Biochemist: What surface does this minibinder cover on its target, a DUF5753 domain-containing protein from Streptomyces?

The target sequence is MDKAGNTAGVYARRHDDLFRQDYPDWFKPYADLEQGATAIVSYSSILIEGLAQTEEYAAAVFRAGHPTETEDEIRARVELRVQRQQILNRTSPPRLWMIVTESVLRMGVGGAEVMRGQLEHLAKLSERPNVTLQIHRARDGAPPTHLPFILLTVDGHQVAYSESWVGGGSVDRSTEAIAKTAEVCDHLRMTAASAQDSLDLLRSLAQQQGADE

The starting binder is GDDDEELIKAYLDYLESKAKELLEELEKYKDEGDEEKMDEAADKFFSVAFLILAAAVKSENYDEAKEIFRKALEAFFDILGGGSFDYFFSFFL

The two are predicted to dock like this:
Amino acid sequence: MDKAGNTAGVYARRHDDLFRQDYPDWFKPYADLEQGATAIVSYSSILIEGLAQTEEYAAAVFRAGHPTETEDEIRARVELRVQRQQILNRTSPPRLWMIVTESVLRMGVGGAEVMRGQLEHLAKLSERPNVTLQIHRARDGAPPTHLPFILLTVDGHQVAYSESWVGGGSVDRSTEAIAKTAEVCDHLRMTAASAQDSLDLLRSLAQQQGADE
Amino acid sequence: GDDDEELIKAYLDYLESKAKELLEELEKYKDEGDEEKMDEAADKFFSVAFLILAAAVKSENYDEAKEIFRKALEAFFDILGGGSFDYFFSFFL
């Protein structure tokens, strides 16, 4: 049974309710960990990660993944995405280190205008003191994996999150999974473009949106 | 020169053909509900897509390669985004 109330209180409580009710059971443990994380390292190889998405990009992704849903249902999903992003705006935000493949940045999600706004948003995020963004360029060689992952630091301990193409994602606290994911992350950090070169490439790619159409 | 451009174009034609074959396999396995085979086909498809992108980036004169890459990825996500693939997009919630 959904809650109702005044605009400010209802909005906050309604978003919390939708967040908990709308996520698959396997994702809820991740969402709780994300809220408490002091450091987040992410590898985005398919789509830009949710913490870094604009509303327009998120809407385009949700429409592609939920083709039978109404605009109201899509908007509710976007609102949940925006709510998750608020961890970046709190007093002590987590450190966020994003590694994004060039393929993701060149994919035309939502069309040129949406992608331009999304790339500009990434450039702006990468300038925050708590955010590092690196691009794994095509010239840097084949990436060690095509599947996305996240390493979280929560209460001084690491937790790995990974996805499969079909089965969704899983949270793994085992020493073996964390060590394996950390090795891949170390490789990506060493081979990807520097933060400054990555920012320059983001701006170049944003300017290119629409020129290819 | 011209010989290099012909080789790159032939390579891109080959890669495009392989990408299309893998998309057909992916759609077949999706229709069959064979998640293991879908996962394998998807992984192979992304390996091919990476090679297309790498060729496009190295070859500044090959706008066709960039278009092939973009179209291949759009087709891939069209296949996975339809039907029962809600799990695939949940990472981006």

Structural biologist: A patch rich in loops. The binder's second helix lies against target Ala138, His146, Trp165 and Val166, its third helix meets target Ile46, Ser103 and Met107, and its aromatic tail reaches target Phe27 and Arg81. All structures and binding effects here are computed predictions, not experimental findings.

Biochemist: True or false: V57N strengthens binding.

Structural biologist: False; predicted binding weakens. Binder Val57, in the second helix, rests against target Ala138. With asparagine there is no reliable pose, possibly because an amide suits that nonpolar contact poorly.

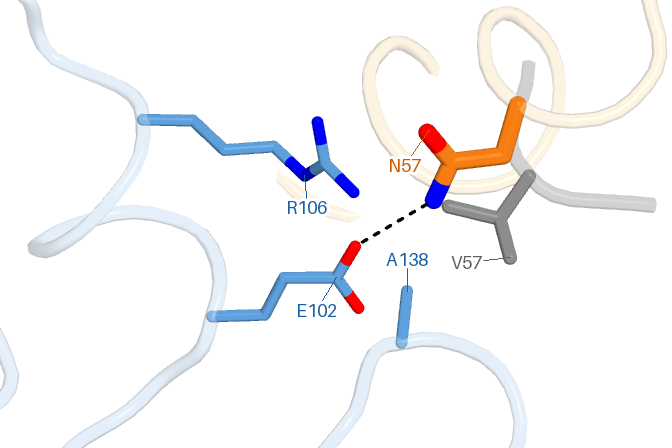
V57N is shown with the old side chain gray, the new one orange, and target Glu102, Arg106 and Ala138 blue. Here and below, any dashes link polar atoms that lie close in one sampled model; only those that persist from model to model count as bonds in the text.

Biochemist: Would F46M+F69H hurt the binder's grip?

Structural biologist: No, predicted grip improves, making this the current lead. In the second helix, Met46 keeps phenylalanine's contacts with target His146 and Trp165. In the third, His69 turns packing against target Ser103 into a hydrogen bond. A polar ring plausibly suits that hydroxyl, though neither substitution is tested alone. Nearby, binder Asp43 gains a hydrogen bond to target Trp165 as binder Asp39 loses one.

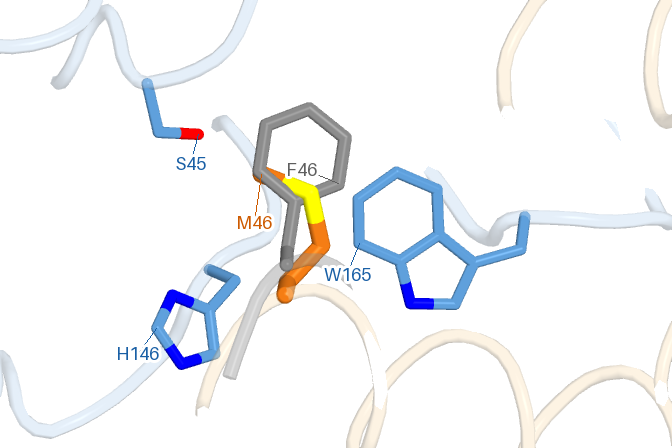
F46M is shown with target Ser45, His146 and Trp165.

Biochemist: Following E35D+K66E+L93F, how does the binder compare with the current lead?

Structural biologist: It is predicted to bind comparably, so the lead stays. Binder Asp35 still meets target Val166, but Glu66 forfeits lysine's salt bridge to target Asp212. At the binder's tip, Phe93 exchanges contacts with target Tyr30, Gly50 and Tyr161 for a backbone hydrogen bond to Arg84.

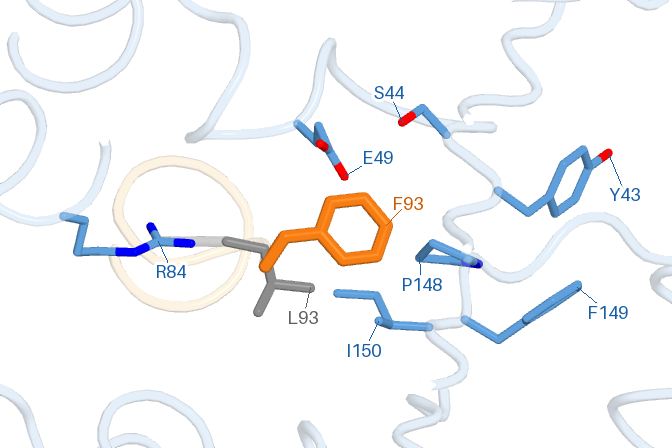
L93F is shown with target Glu49, Arg84 and Ile150.

Biochemist: F77V would impair recognition of the target. True?

Structural biologist: True, predicted recognition suffers. Phe77, in the binder's third helix, lies against target Ile46. Valine meets target Met107 instead and the binder shifts, suggesting that the larger ring helps seat this helix.

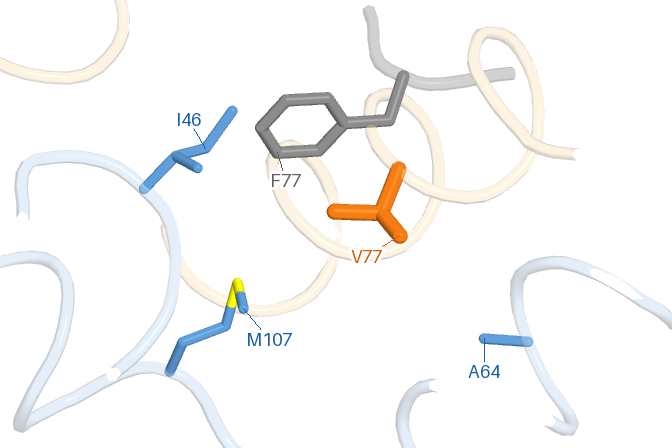
F77V is shown with target Ile46, Ala64 and Met107.

Biochemist: True or false: G83R+D86N+F92R strengthens binding.

Structural biologist: False; modelled binding gets weaker. In the binder's tail, Arg83 finds no lasting partner and Asn86 only grazes the target. Arg92 keeps phenylalanine's contact with target Phe27 and adds others, including a salt bridge to target Glu163. These gains leave the decline unexplained.

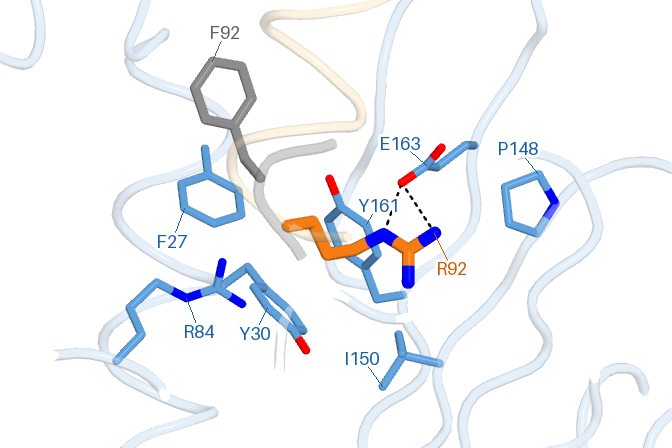
F92R is shown with target Phe27, Arg84, Tyr161 and Glu163.

Biochemist: Would Y87F loosen the binder's hold?

Structural biologist: No, binding is expected to hold steady, and the lead is unchanged. Binder Tyr87 has no stable partner. Without its hydroxyl, the ring settles against target Val166, to no evident benefit.

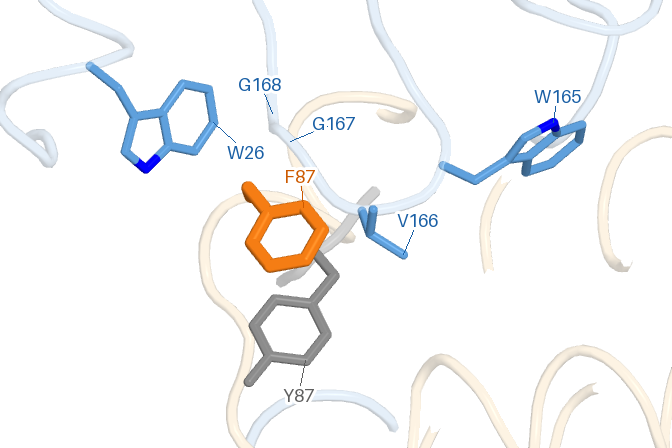
Y87F is shown with target Trp165, Val166 and Gly167.

Biochemist: After A42D+F89L+F91I, how does binding compare with the current lead's?

Structural biologist: It is predicted to be far worse, with no dependable pose. In the lead, binder Ala42 sits against target Trp165, Phe89 brushes target Trp26, and Phe91's backbone hydrogen-bonds to target Arg81. Pressing a carboxylate against tryptophan could be costly, but the tail substitutions may contribute too.

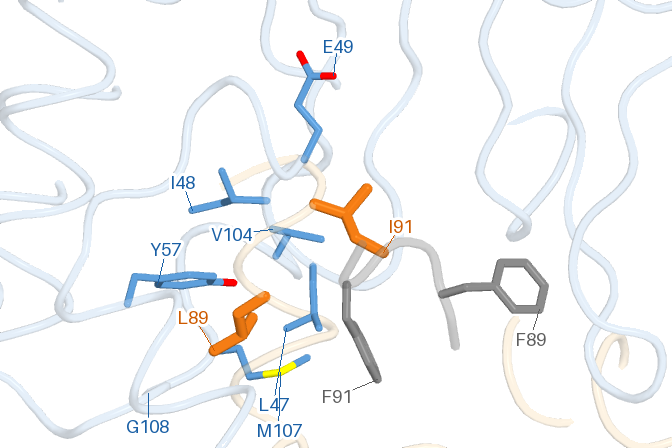
F91I and F89L are overlaid on the earlier design's pose, with target Leu47, Ile48 and Met107.

Biochemist: D39W would impair recognition. True?

Structural biologist: True, and severely in the prediction. Binder Asp39 only skims target Ser164 and Trp165, yet the variant cannot be placed confidently. Perhaps a bulky indole does not fit between the second helix and that loop.

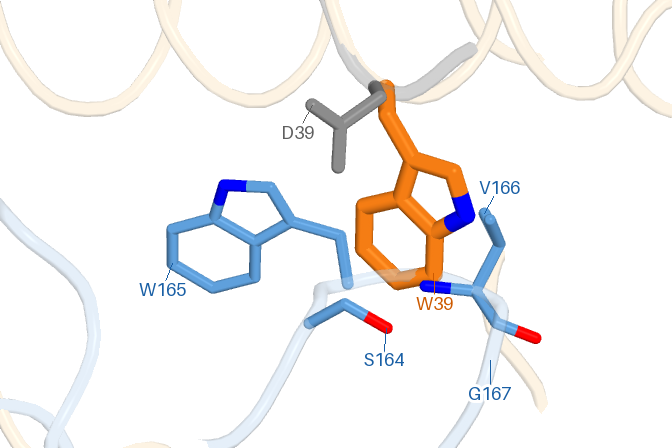
D39W is overlaid on the earlier design's pose, with target Ser164, Trp165 and Val166.

Biochemist: True or false: S84T+F91L tightens binding.

Structural biologist: False; computed binding is essentially unchanged, so neither is kept. Binder Thr84 grazes target Gly65 as serine does, while Leu91 loses the backbone hydrogen bond to target Arg81. That bond appears dispensable here.

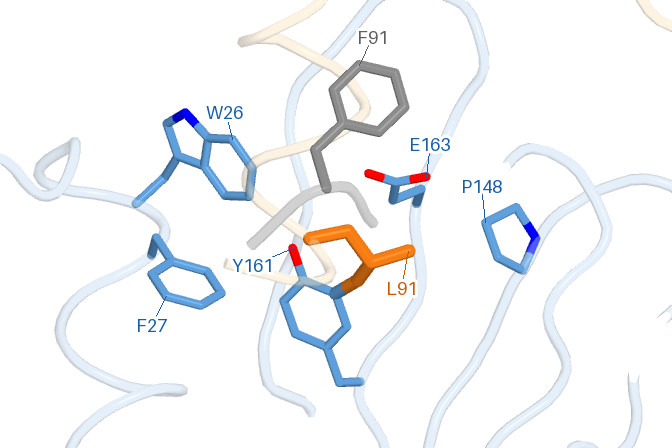
F91L is shown with the old binder overlaid on the new pose, near target Trp26, Phe27 and Tyr161.

Biochemist: Would F85Y+D86A+L93M hurt the grip?

Structural biologist: No, predicted grip stays level, and the lead stands. Binder positions 85 and 86 have little contact before or after. Met93 trades leucine's contacts with target Tyr30, Gly50 and Tyr161 for a backbone hydrogen bond to Arg81, while binder Phe91 finds target Trp26. The tail seems able to rearrange.

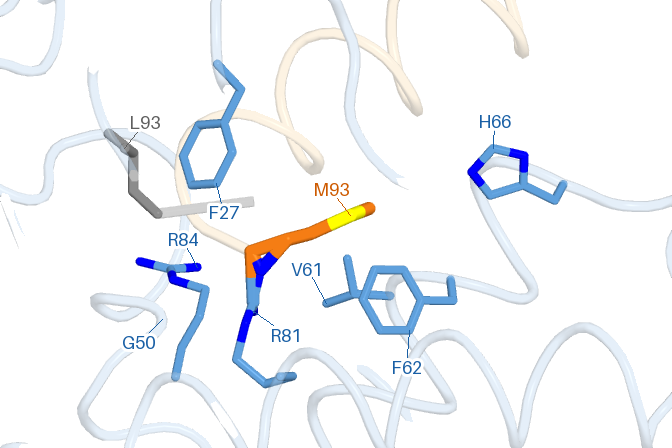
L93M is shown with target Phe27, Gly50 and Arg81.

Biochemist: Following A42Y+S84Q, how does the binder compare with the current lead?

Structural biologist: It is predicted to bind far worse, without a trustworthy pose. Binder Ala42 nestles against target Trp165, whereas binder Ser84 hardly reaches target Gly65. Both steps replacing Ala42 fare badly, suggesting a need for something small and nonpolar, although neither isolates it.

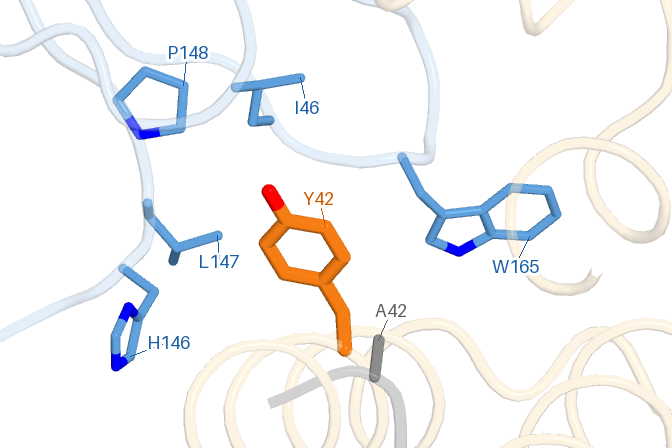
A42Y is shown with target Ile46, His146 and Trp165.

Biochemist: L80E would impair recognition. True?

Structural biologist: True, modelled recognition falls sharply. Leu80, in the binder's third helix, also leans on target Trp165. Glutamate leaves the pose uncertain, probably because burying a charge there means shedding water without compensation.

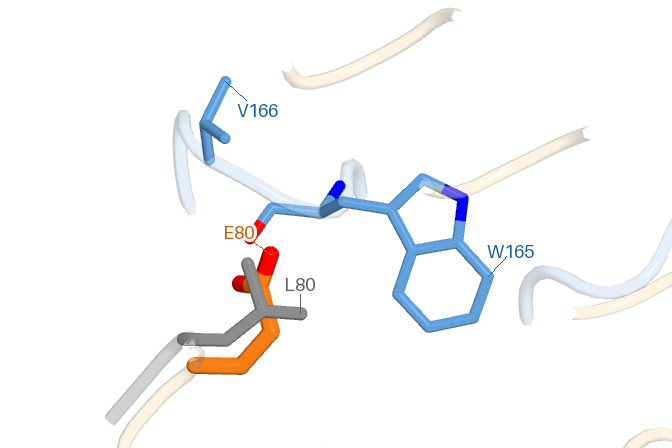
L80E is overlaid on the earlier design's pose, with target Trp165 and Val166.

Biochemist: True or false: F50R strengthens binding.

Structural biologist: True, predicted binding improves greatly, and this becomes the current lead. Phe50, in the binder's second helix, covers target Ala138, Gly141, Ala142 and Pro143. Arginine keeps all but the proline contact and hydrogen-bonds to Ala138's backbone. Its long stem likely preserves packing while its tip satisfies a carbonyl. Binder Leu73 also regains contact with target Met107.

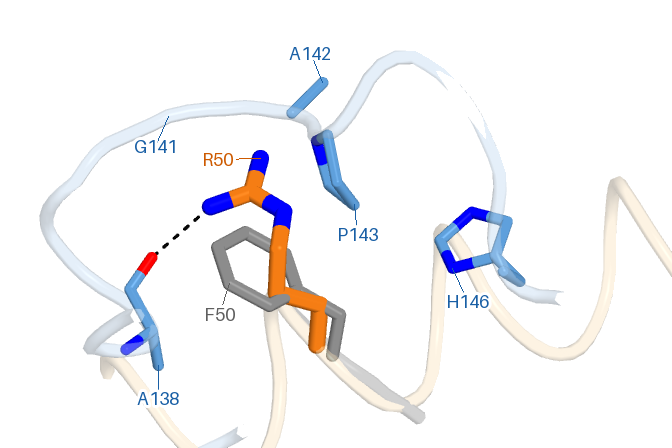
F50R is shown with target Ala138, Gly141, Ala142 and Pro143.

Biochemist: Would E35A+Y62E+L93S hurt the binder's hold?

Structural biologist: Yes, it is expected to weaken binding. Binder Ala35 loses most of its contact with target Val166, and Glu62 loses tyrosine's hydrogen bond to target Arg106 despite its complementary charge. Binder Ser93 leaves target Phe27 and Arg84 for Leu47 and Gln53. Any of these could contribute.

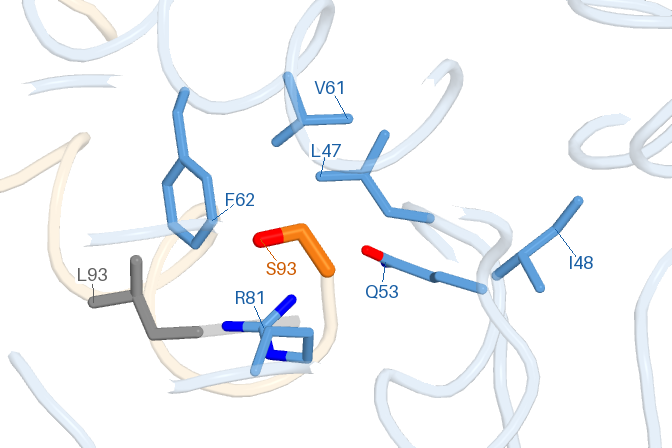
L93S is shown with the old binder overlaid on the new pose, near target Leu47, Gln53 and Arg81.

Biochemist: With S47D+Y87F+F88L, how does the binder compare with the current lead?

Structural biologist: It is predicted to bind better and takes the lead. Like serine, binder Asp47 hydrogen-bonds to target His146, but it adds packing there and loses a backbone bond. Binder Phe87 eases away from target Trp165, while Leu88 settles against target Ile46 instead of grazing Ser164 and Trp165. Y87F alone is neutral on the earlier lead, which hints at the other substitutions without separating them.

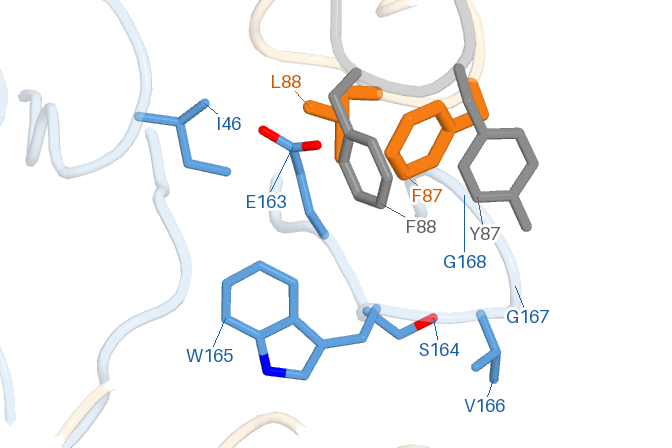
Y87F and F88L are shown with target Ile46, Trp165 and Gly168.

Biochemist: E35R+F76W would impair recognition. True?

Structural biologist: True, predicted recognition is much poorer. Binder Arg35 swaps packing against target Val166 for a hydrogen bond to its backbone, and Trp76 still meets target Trp165. However, the binder shifts, its Phe77 leaving target Ile46 and its Leu93 leaving target Trp26 and Tyr30. Either larger side chain might displace it.

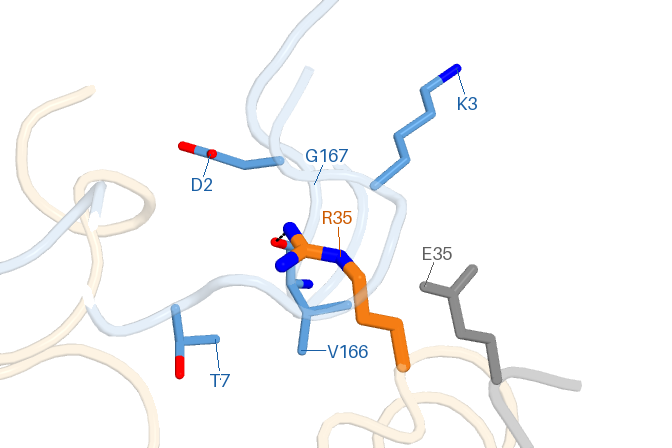
E35R is shown with target Val166 and Gly167.

Biochemist: Which design comes out best overall?

Structural biologist: The one carrying F46M+S47D+F50R+F69H+Y87F+F88L. It has a confidently modelled interface and is predicted to bind far better than the start.

Its sequence is GDDDEELIKAYLDYLESKAKELLEELEKYKDEGDEEKMDEAADKFMDVARLILAAAVKSENYDEAKEIHRKALEAFFDILGGGSFDFLFSFFL

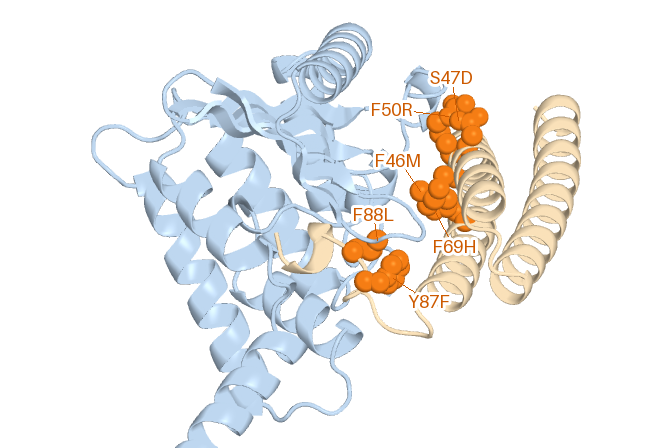
The final complex is shown with the target pale blue, the binder pale orange, and side chains differing from the start as orange spheres.

Biochemist: So what does this target want from a binder?

Structural biologist: The predictions favor nonpolar side chains around target Trp165, supplied by the binder's small Ala42 and larger Met46, Phe76 and Leu80, with binder Phe77 and Leu88 against target Ile46. Alongside these, they favor side chains that both pack and hydrogen-bond. The clearest case is binder Arg50 at the backbone of target Ala138. Binder His69 at target Ser103 and binder Asp47 at target His146 fit that theme, though each is supported only in combination.

They disfavor glutamate at binder position 80, tryptophan at 39, asparagine at 57, valine at 77, and probably charge or bulk at 42. The tail tolerates several substitutions, but its contacts vary between models, so extra contacts there are a poor guide to predicted binding.